# Mutating a nanobody against a Succinivibrio nuclease domain

The target is a PD-(D/E)XK nuclease domain-containing protein from Succinivibrio, and the binder is a nanobody of 113 residues.

Target sequence: MTSEASPYSREECQKALIKVFSAALNTFGYDDNEAFKSEHYCRDIIYFTLSLSGISAQREVISAKGRADLVVELTDKRYVFEFKLADTKSSEDKLLEEAVEQTKDKRYGEILPIKDLIRFAVVVNSNEKAVTEWKIVDIGL

Starting nanobody: DVQLQASGGGSVQAGGSLRLSCVASQNIDDFIAMGWYRQVPGSQRERVALIVVGKILYAGSVEGRFTISRDNAKNSIYLQMNNLKPEDSAVYYCRARDLGSYWGQGTQVTVSS

Backbone model:
């Protein structure tokens, strides 16, 4: 089985994951502003939405250098996500860069079995309850 | 290779209105997010309005005065700016997001008191 033969391109799958994150926050976050002050809560909403959709996901995945927020296994790829929670628009860029540097430093997702990795830094704005910034993190393997 | 063309800036008296346009070189249905940002010299670029999956977001300083919209047939987004204030003077940029980030050239908005 190859991902290149699927009805979705790799890029389409990657974009769909970000869209699912956004939809999950829109659906489940509408009434609980206090809970949205927690990165764990935002990650958990996303995790549960993926799980209900039948997508293999694991939270707080431990590797030698640290703990990844969320790991999603799709066919031959491992998608690794580091989330940051911003409460102002002005902090989003800084937090995105912190997530990028943390992801590079910790090299999340280097666990058995070895797979091709795609690493994301993702910023959620807690006041707007939305994914507002994201970036694929390229650390060169 | 995404190209964004922003237009519609200009000078206006306080209380006036302007409409910015941003035309993309490809189908805007392919983007996860599109929006408008502004920058005053010496400051960081500020998000003004954003269309992201299932939501439209506004900066608090413009909420109720500015409206972002899209027209898929014209591959365009717009920013209708009403009741303009001198504090709204800035260079305005449109931005599109898929997995990458693409910026248009700026268009100057100047609001006289």
């Amino acid at each position: 089985m190859t991902s290149e033969a699927s009805p979705y391109s790799r890029e389409e799958c990657q974009k769909a994951l970000i869209k699912v994150f956004s939809a999950a926050l829109n659906t489940f976050g509408y009434d609980d502003n206090e809970a949205f002050k927690s990165e764990h809560y935002c990650r958990d909403i996303i995790y549960f939405t993926l799980s209900l959709s039948g997508i293999s996901a694991q939270r707080e995945v431990i590797s030698a250098k640290g703990r990844a927020d969320l790991v999603v296994e799709l066919t031959d790829k491992r998608y690794v996500f580091e989330f940051k929670l911003a409460d102002t628009k002005s902090s989003e860029d800084k937090l995105l860069e912190e997530a990028v540097e943390q992801t590079k430093d910790k090299r999340y997702g280097e666990i058995l079995p070895i797979k091709d990795l795609i690493r994301f830094a993702v910023v959620v704005n807690s006041n707007e309850k939305a994914v507002t910034e994201w970036k694929i993190v390229d650390i060169g393997l | 290779d995404v190209q964004l063309q922003a237009s519609g800036g200009g000078s206006v008296q306080a209380g006036g209105s302007l409409r910015l346009s941003c035309v993309a070189s490809q189908n805007i249905d392919d983007f996860i997010a599109m929006g408008w940002y502004r920058q005053v010299p010496g400051s960081q670029r500020e998000r003004v309005a954003l269309i992201v999956v299932g939501k439209i977001l506004y900066a608090g300083s413009v909420e109720g005065r500015f409206t972002i919209s899209r027209d898929n047939a014209k591959n365009s987004i717009y920013l209708q700016m009403n009741n303009l204030k001198p504090e709204d003077s800035a260079v305005y940029y449109c931005r599109a997001r898929d997995l990458g980030s693409y910026w248009g050239q700026g268009t100057q908005v100047t609001v006289s008191s």

The target's site combines a helical face, running from Glu11 to Asn26, with a loop and strand spanning Glu128 to Ile136. Numbering is sequential along each chain and follows no antibody scheme.

All structures and binding outcomes here are computed, not measured. Each variant is built on and compared with the best design so far, called the incumbent.

## D30Y

The binder's Asp30, in CDR1, hydrogen-bonds through its backbone to target Lys15.

Q: Would I regret ordering D30Y?

A: Not really; predicted binding is about the same, and the starting design stays. Tyr30 keeps the backbone bond and adds a hydrogen bond to target Glu11, while binder Ile32 loses contact with target Lys19. The changes may offset each other.

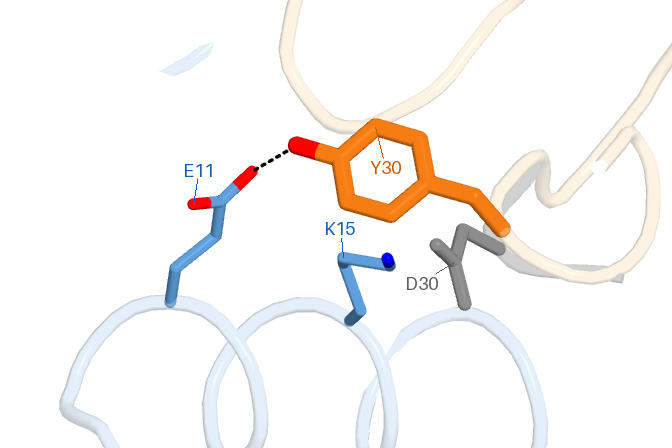
D30Y near target Glu11 and Lys15, with the old side chain gray, the new one orange and target residues blue. Only one of the repeated predictions is pictured each time, with dashes for its possible hydrogen bonds; the text follows the consensus of the predictions, so the two can differ.

## I32Y/R97I

Binder Ile32, in CDR1, rests against target Lys15, Ile18, Lys19 and Trp134. Arg97, in CDR3, forms a salt bridge with target Glu133, lies against Trp134 and hydrogen-bonds to its backbone.

Q: What does I32Y/R97I do to binding?

A: It severely impairs predicted binding, and no reliable pose emerges. Tyrosine may crowd the helix, and isoleucine cannot replace arginine's polar contacts, but either could be responsible.

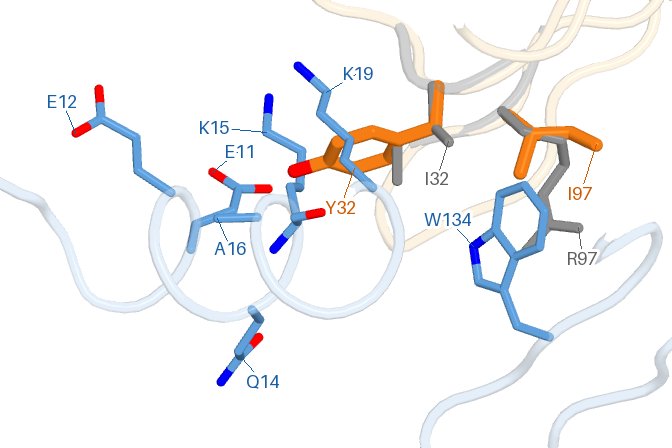
I32Y/R97I overlaid on the incumbent's pose, near target Lys15, Lys19 and Trp134.

## K55T

Binder Lys55, in CDR2, touches target Asn26 and hydrogen-bonds to the backbone of Glu128 and Lys129.

Q: Does K55T give better affinity than the incumbent has?

A: No, predicted affinity is far poorer, with no dependable placement. Threonine is probably too short to reach the backbone carbonyls that accept lysine's hydrogen bonds.

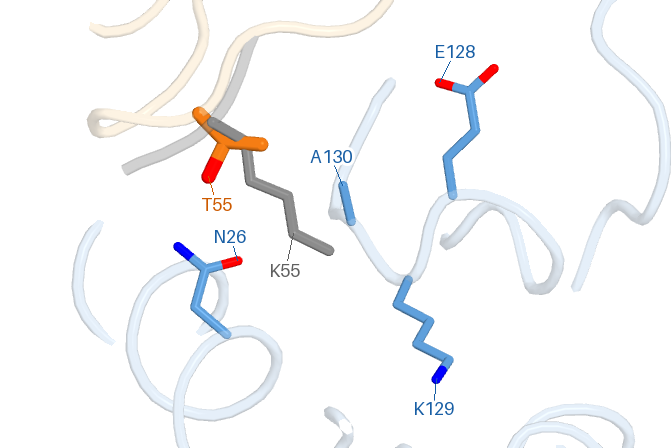
K55T overlaid on the incumbent's pose, near target Asn26, Glu128 and Lys129.

## R95L

Binder Arg95, in CDR3, makes a salt bridge with target Glu133.

Q: How does R95L affect the thermodynamic favourability of binding?

A: It drops steeply in the prediction, and the pose becomes uncertain. Leucine offers an acidic partner neither charge nor hydrogen bonds, which likely explains the loss.

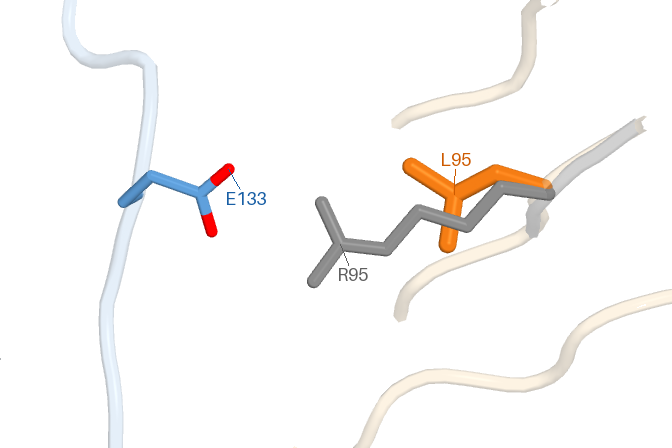
R95L overlaid on the incumbent's pose, near target Glu133.

## R97Y

This variant changes only binder Arg97, the partner of target Glu133 and Trp134.

Q: Could you tell me whether R97Y is likely to hurt the interaction?

A: Yes, it is predicted to hurt badly, leaving no convincing pose. A rigid ring probably cannot imitate a flexible chain that lies along the tryptophan and also bonds to its backbone.

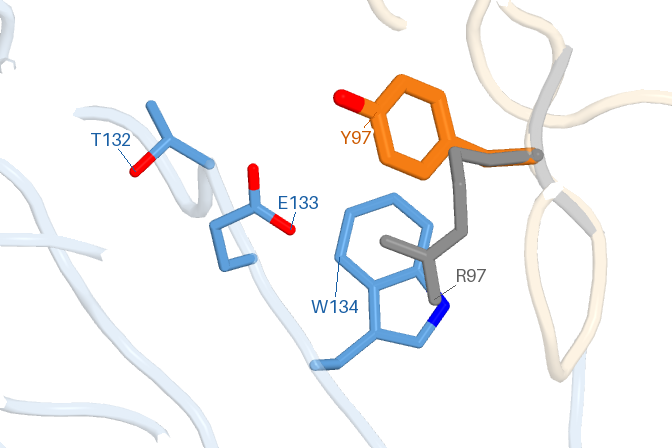
R97Y overlaid on the incumbent's pose, near target Glu133 and Trp134.

## R95N/R97F

Binder Arg95 and Arg97 both pair with target Glu133, and Arg97 also holds Trp134.

Q: Does R95N/R97F weaken binding?

A: Yes, modelled binding is much weaker, with no settled pose. Removing both positive charges beside Glu133 is a plausible cause, though their shares cannot be separated.

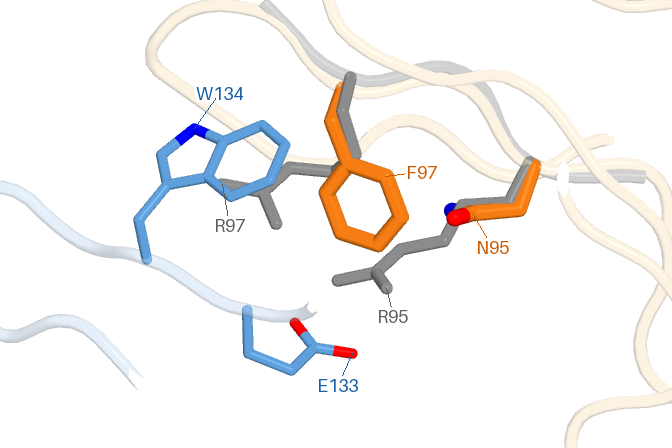
R95N/R97F overlaid on the incumbent's pose, near target Glu133 and Trp134.

## L57Y/L99W

Binder Leu57, in CDR2, leans on target Glu128. Leu99, in CDR3, nestles among target Glu11, Gln14, Lys15, Phe120 and Ile136.

Q: Is L57Y/L99W an order I'd regret?

A: Probably; predicted binding is far worse, and the nanobody cannot be placed reliably. Tryptophan may overfill the space around position 99, but the tyrosine could also contribute.

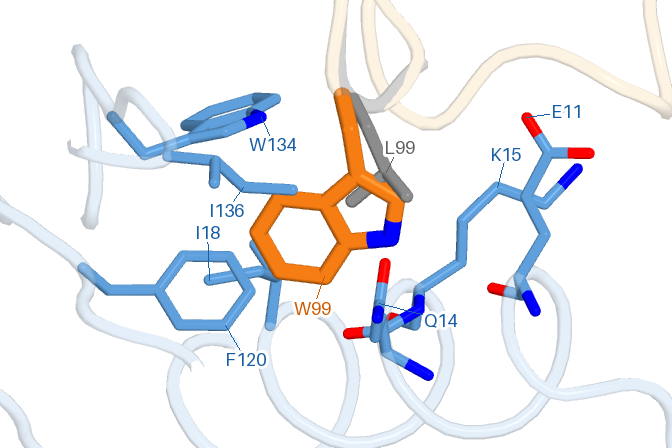
L99W overlaid on the incumbent's pose, near target Gln14, Phe120 and Ile136.

## L99Y

Here binder Leu99 changes alone, between the target's helix and its Phe120 and Ile136.

Q: What effect does L99Y have on binding?

A: It greatly impairs computed binding, and no trustworthy pose results. This partly hydrophobic recess seems to suit a compact aliphatic group better than a long aromatic one.

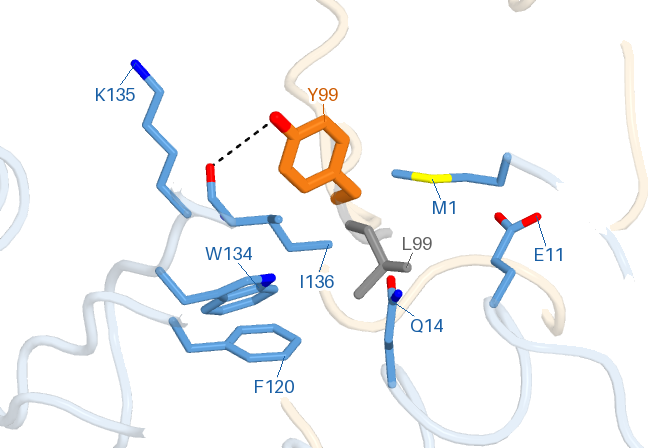
L99Y near target Glu11, Gln14, Phe120 and Ile136.

## D30I/I32G

Binder Asp30 bonds to target Lys15 through its backbone, while Ile32 touches Lys15, Ile18, Lys19 and Trp134.

Q: Does D30I/I32G beat the incumbent on affinity?

A: No, expected affinity is far poorer, and the pose is unresolved. Glycine removes a hydrophobic side chain and may loosen the loop, although D30I's part is unknown.

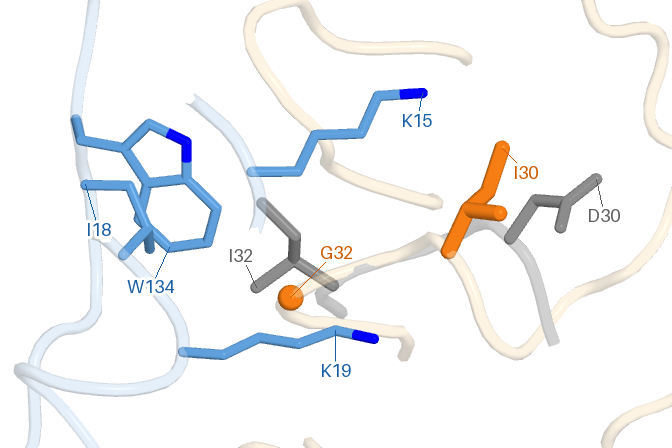
D30I/I32G near target Lys15, Ile18, Lys19 and Trp134.

## R97N/D98E

Binder Arg97 engages target Glu133 and Trp134. Next along CDR3, Asp98 makes a backbone hydrogen bond to Trp134 and sits near the similarly charged target Glu11.

Q: What happens to the favourability of binding with R97N/D98E?

A: It falls sharply in the model, with no credible pose. Asparagine may lack the reach, or glutamate may bring its negative charge closer to Glu11.

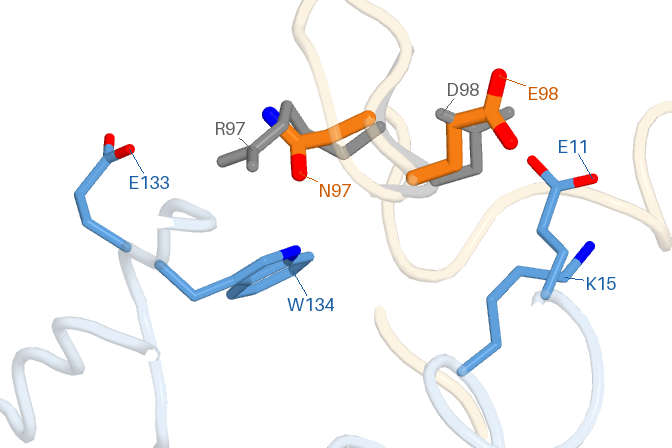
R97N/D98E overlaid on the incumbent's pose, near target Glu11, Glu133 and Trp134.

## I32V

Valine is one carbon smaller than binder Ile32, which contacts target Lys15, Ile18, Lys19 and Trp134.

Q: Could you say whether I32V is likely to hurt the interaction?

A: Yes, it is predicted to hurt. Val32 keeps the other contacts but misses target Ile18, and binder Val53 loses its backbone bond to target Asn26. Isoleucine's extra carbon apparently completes the hydrophobic fit.

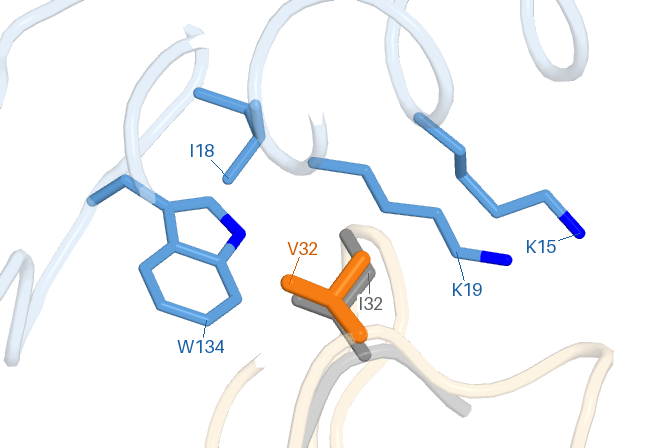
I32V near target Lys15, Ile18, Lys19 and Trp134.

## D30N

This mutation neutralises binder Asp30, whose backbone bonds to target Lys15.

Q: Does D30N weaken binding?

A: No, predicted binding looks unaffected, and the incumbent stays. The bond survives, as it did with tyrosine, suggesting that the backbone does the work here. Binder Arg47 loses contact with target Lys89, and Asp98 no longer sits near target Glu11.

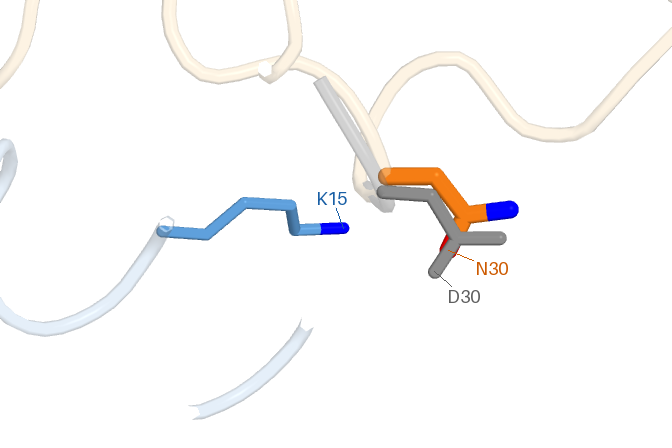
D30N near target Lys15.

## R97K/L99V

Binder Arg97 contacts target Glu133 and Trp134, and Leu99 fills the recess beside Phe120.

Q: Would I be sorry I ordered R97K/L99V?

A: Not really; modelled binding is about unchanged, so the starting design remains the incumbent. Lys97 drops the salt bridge but keeps both interactions with Trp134, which may matter more. Val99 touches only target Gln14 and Ile136, while binder Asp98 gains contact with target Lys15.

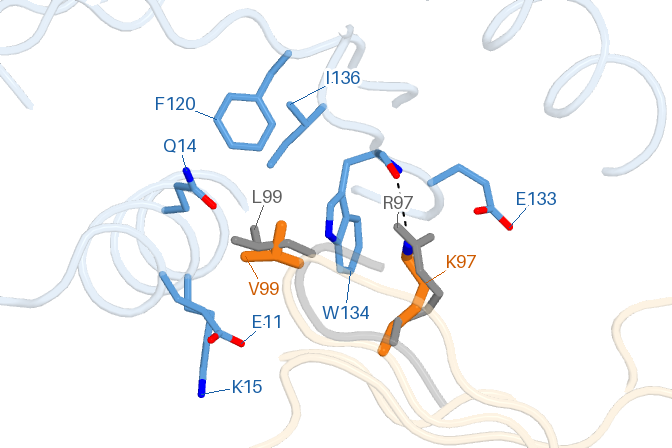
R97K/L99V near target Gln14, Glu133, Trp134 and Ile136.

## G54A/R97K

Binder Gly54, in CDR2, only grazes target Asn26. Arg97 still holds target Glu133 and Trp134.

Q: What does G54A/R97K do to binding?

A: It enhances predicted binding, and this variant becomes the incumbent. Ala54 has no consistent target contact, and Lys97 keeps Trp134 without the salt bridge. Binder Leu57 gains target Ala130, Asp98 loses its closeness to target Glu11, and Val53 loses its bond to target Asn26.

The contacts don't clearly explain the gain. Alanine may stiffen CDR2, but neither mutation is tested alone.

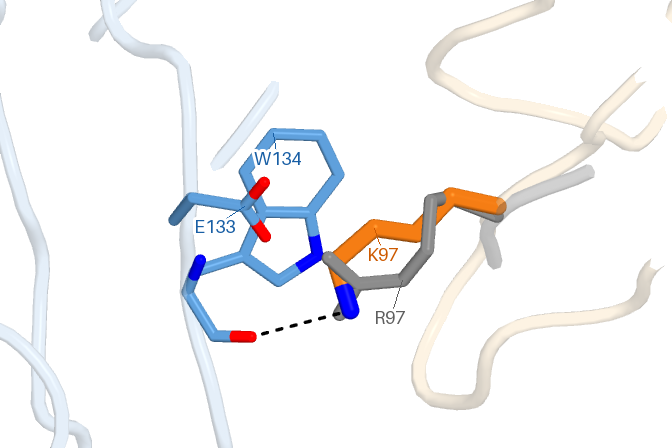
R97K near target Glu133 and Trp134.

## L57T

In the new incumbent, binder Leu57 lies against target Glu128 and Ala130.

Q: Does L57T offer better affinity than the incumbent?

A: Yes, predicted affinity is better, and L57T is carried forward alongside G54A/R97K. Thr57 gives up Ala130 but both touches and hydrogen-bonds to Glu128, while binder Leu50 gains contact with target Thr132. A small hydroxyl side chain likely suits this acidic loop better than leucine does.

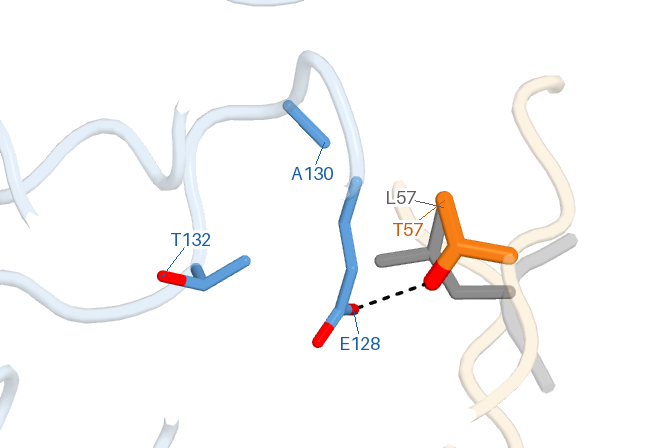
L57T near target Glu128, Ala130 and Thr132.

## V52H/K55W

Binder Val52, in CDR2, just brushes target Ser22 and Val131. Lys55 now touches target Asn26 and bonds to the backbone of Lys129.

Q: How does V52H/K55W change the favourability of binding?

A: It goes far down in the prediction. His52 touches and hydrogen-bonds to target Ser22, and Trp55 lies against Ser22, Asn26 and Ala130. However, the Lys129 bond disappears, as does binder Leu50's contact with target Thr132. The new contacts apparently cannot make up for these losses, though neither mutation is isolated.

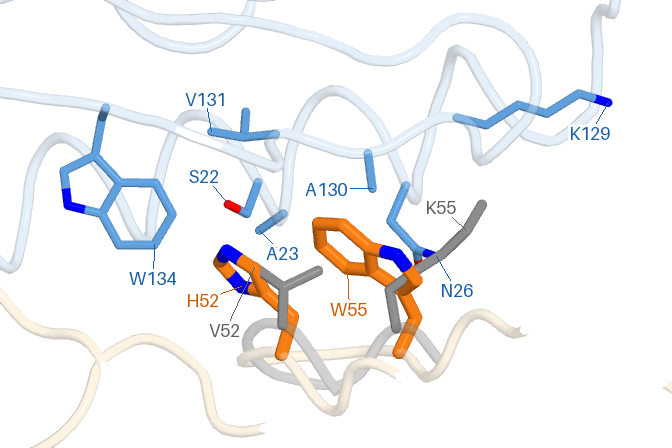
V52H/K55W near target Ser22, Asn26, Lys129 and Ala130.

## V52F/K55H

Again the binder gives up Val52, lightly touching target Ser22 and Val131, and Lys55, the partner of target Asn26 and Lys129.

Q: May I ask whether V52F/K55H is likely to hurt the interaction?

A: Yes, it is expected to hurt greatly, and no firm pose appears. Losing lysine's reach would fit the other variants at position 55, but phenylalanine's bulk may also matter.

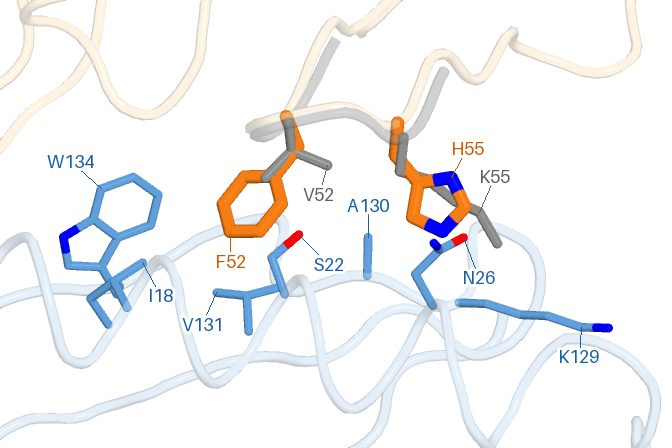
V52F/K55H near target Ser22, Asn26, Lys129 and Val131.

## R95L on G54A/L57T/R97K

In this incumbent, binder Arg95 supplies the salt bridge to target Glu133.

Q: Does R95L weaken binding in this background?

A: Yes, predicted binding weakens, though less drastically than before. Leu95 makes no lasting target contact. Binder Lys97 takes over the Glu133 salt bridge but loses its bond to the Trp134 backbone, and Arg47 loses contact with target Lys89. Lysine seems unable to do both jobs at once.

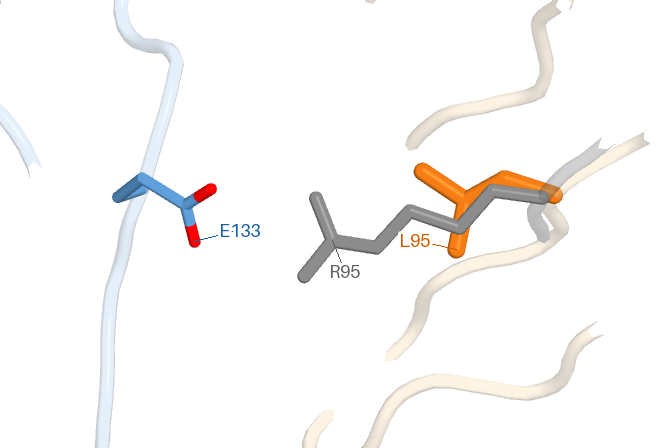
R95L near target Glu133.

## What this target wants

The best design carries G54A/L57T/R97K. Its predicted binding is far better than the starting nanobody's, with moderate confidence in the modelled interface.

Final sequence: DVQLQASGGGSVQAGGSLRLSCVASQNIDDFIAMGWYRQVPGSQRERVALIVVAKITYAGSVEGRFTISRDNAKNSIYLQMNNLKPEDSAVYYCRAKDLGSYWGQGTQVTVSS

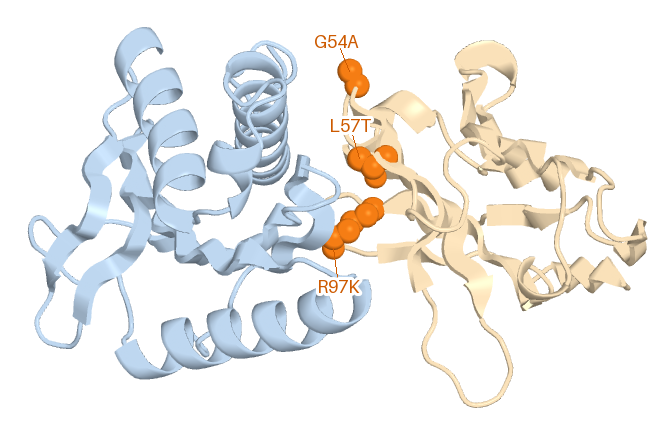
The final complex, with the target pale blue, the binder pale orange and side chains that differ from the start as orange spheres.

Along the target's strand, the predictions favor arginine at binder position 95 to pair with Glu133, and a long, basic lysine or arginine at 97 to hold Trp134. At the target's loop, they favor Lys55 reaching the backbone and Thr57 bonding to Glu128. Ala54 is worth keeping, though its own contribution is unresolved. The binder's framework Arg47, never mutated, adds salt bridges to target Glu92 and Glu128.

Against the helix, they favor aliphatic side chains: isoleucine at binder position 32 and leucine at 99, where valine is tolerated alongside R97K. Position 30 is more permissive, accepting aspartate, asparagine or tyrosine.

The predictions argue against shrinking Ile32, removing the basic side chains at 55, 95 or 97, and putting aromatic rings at 97 or 99 or at 52 and 55 together.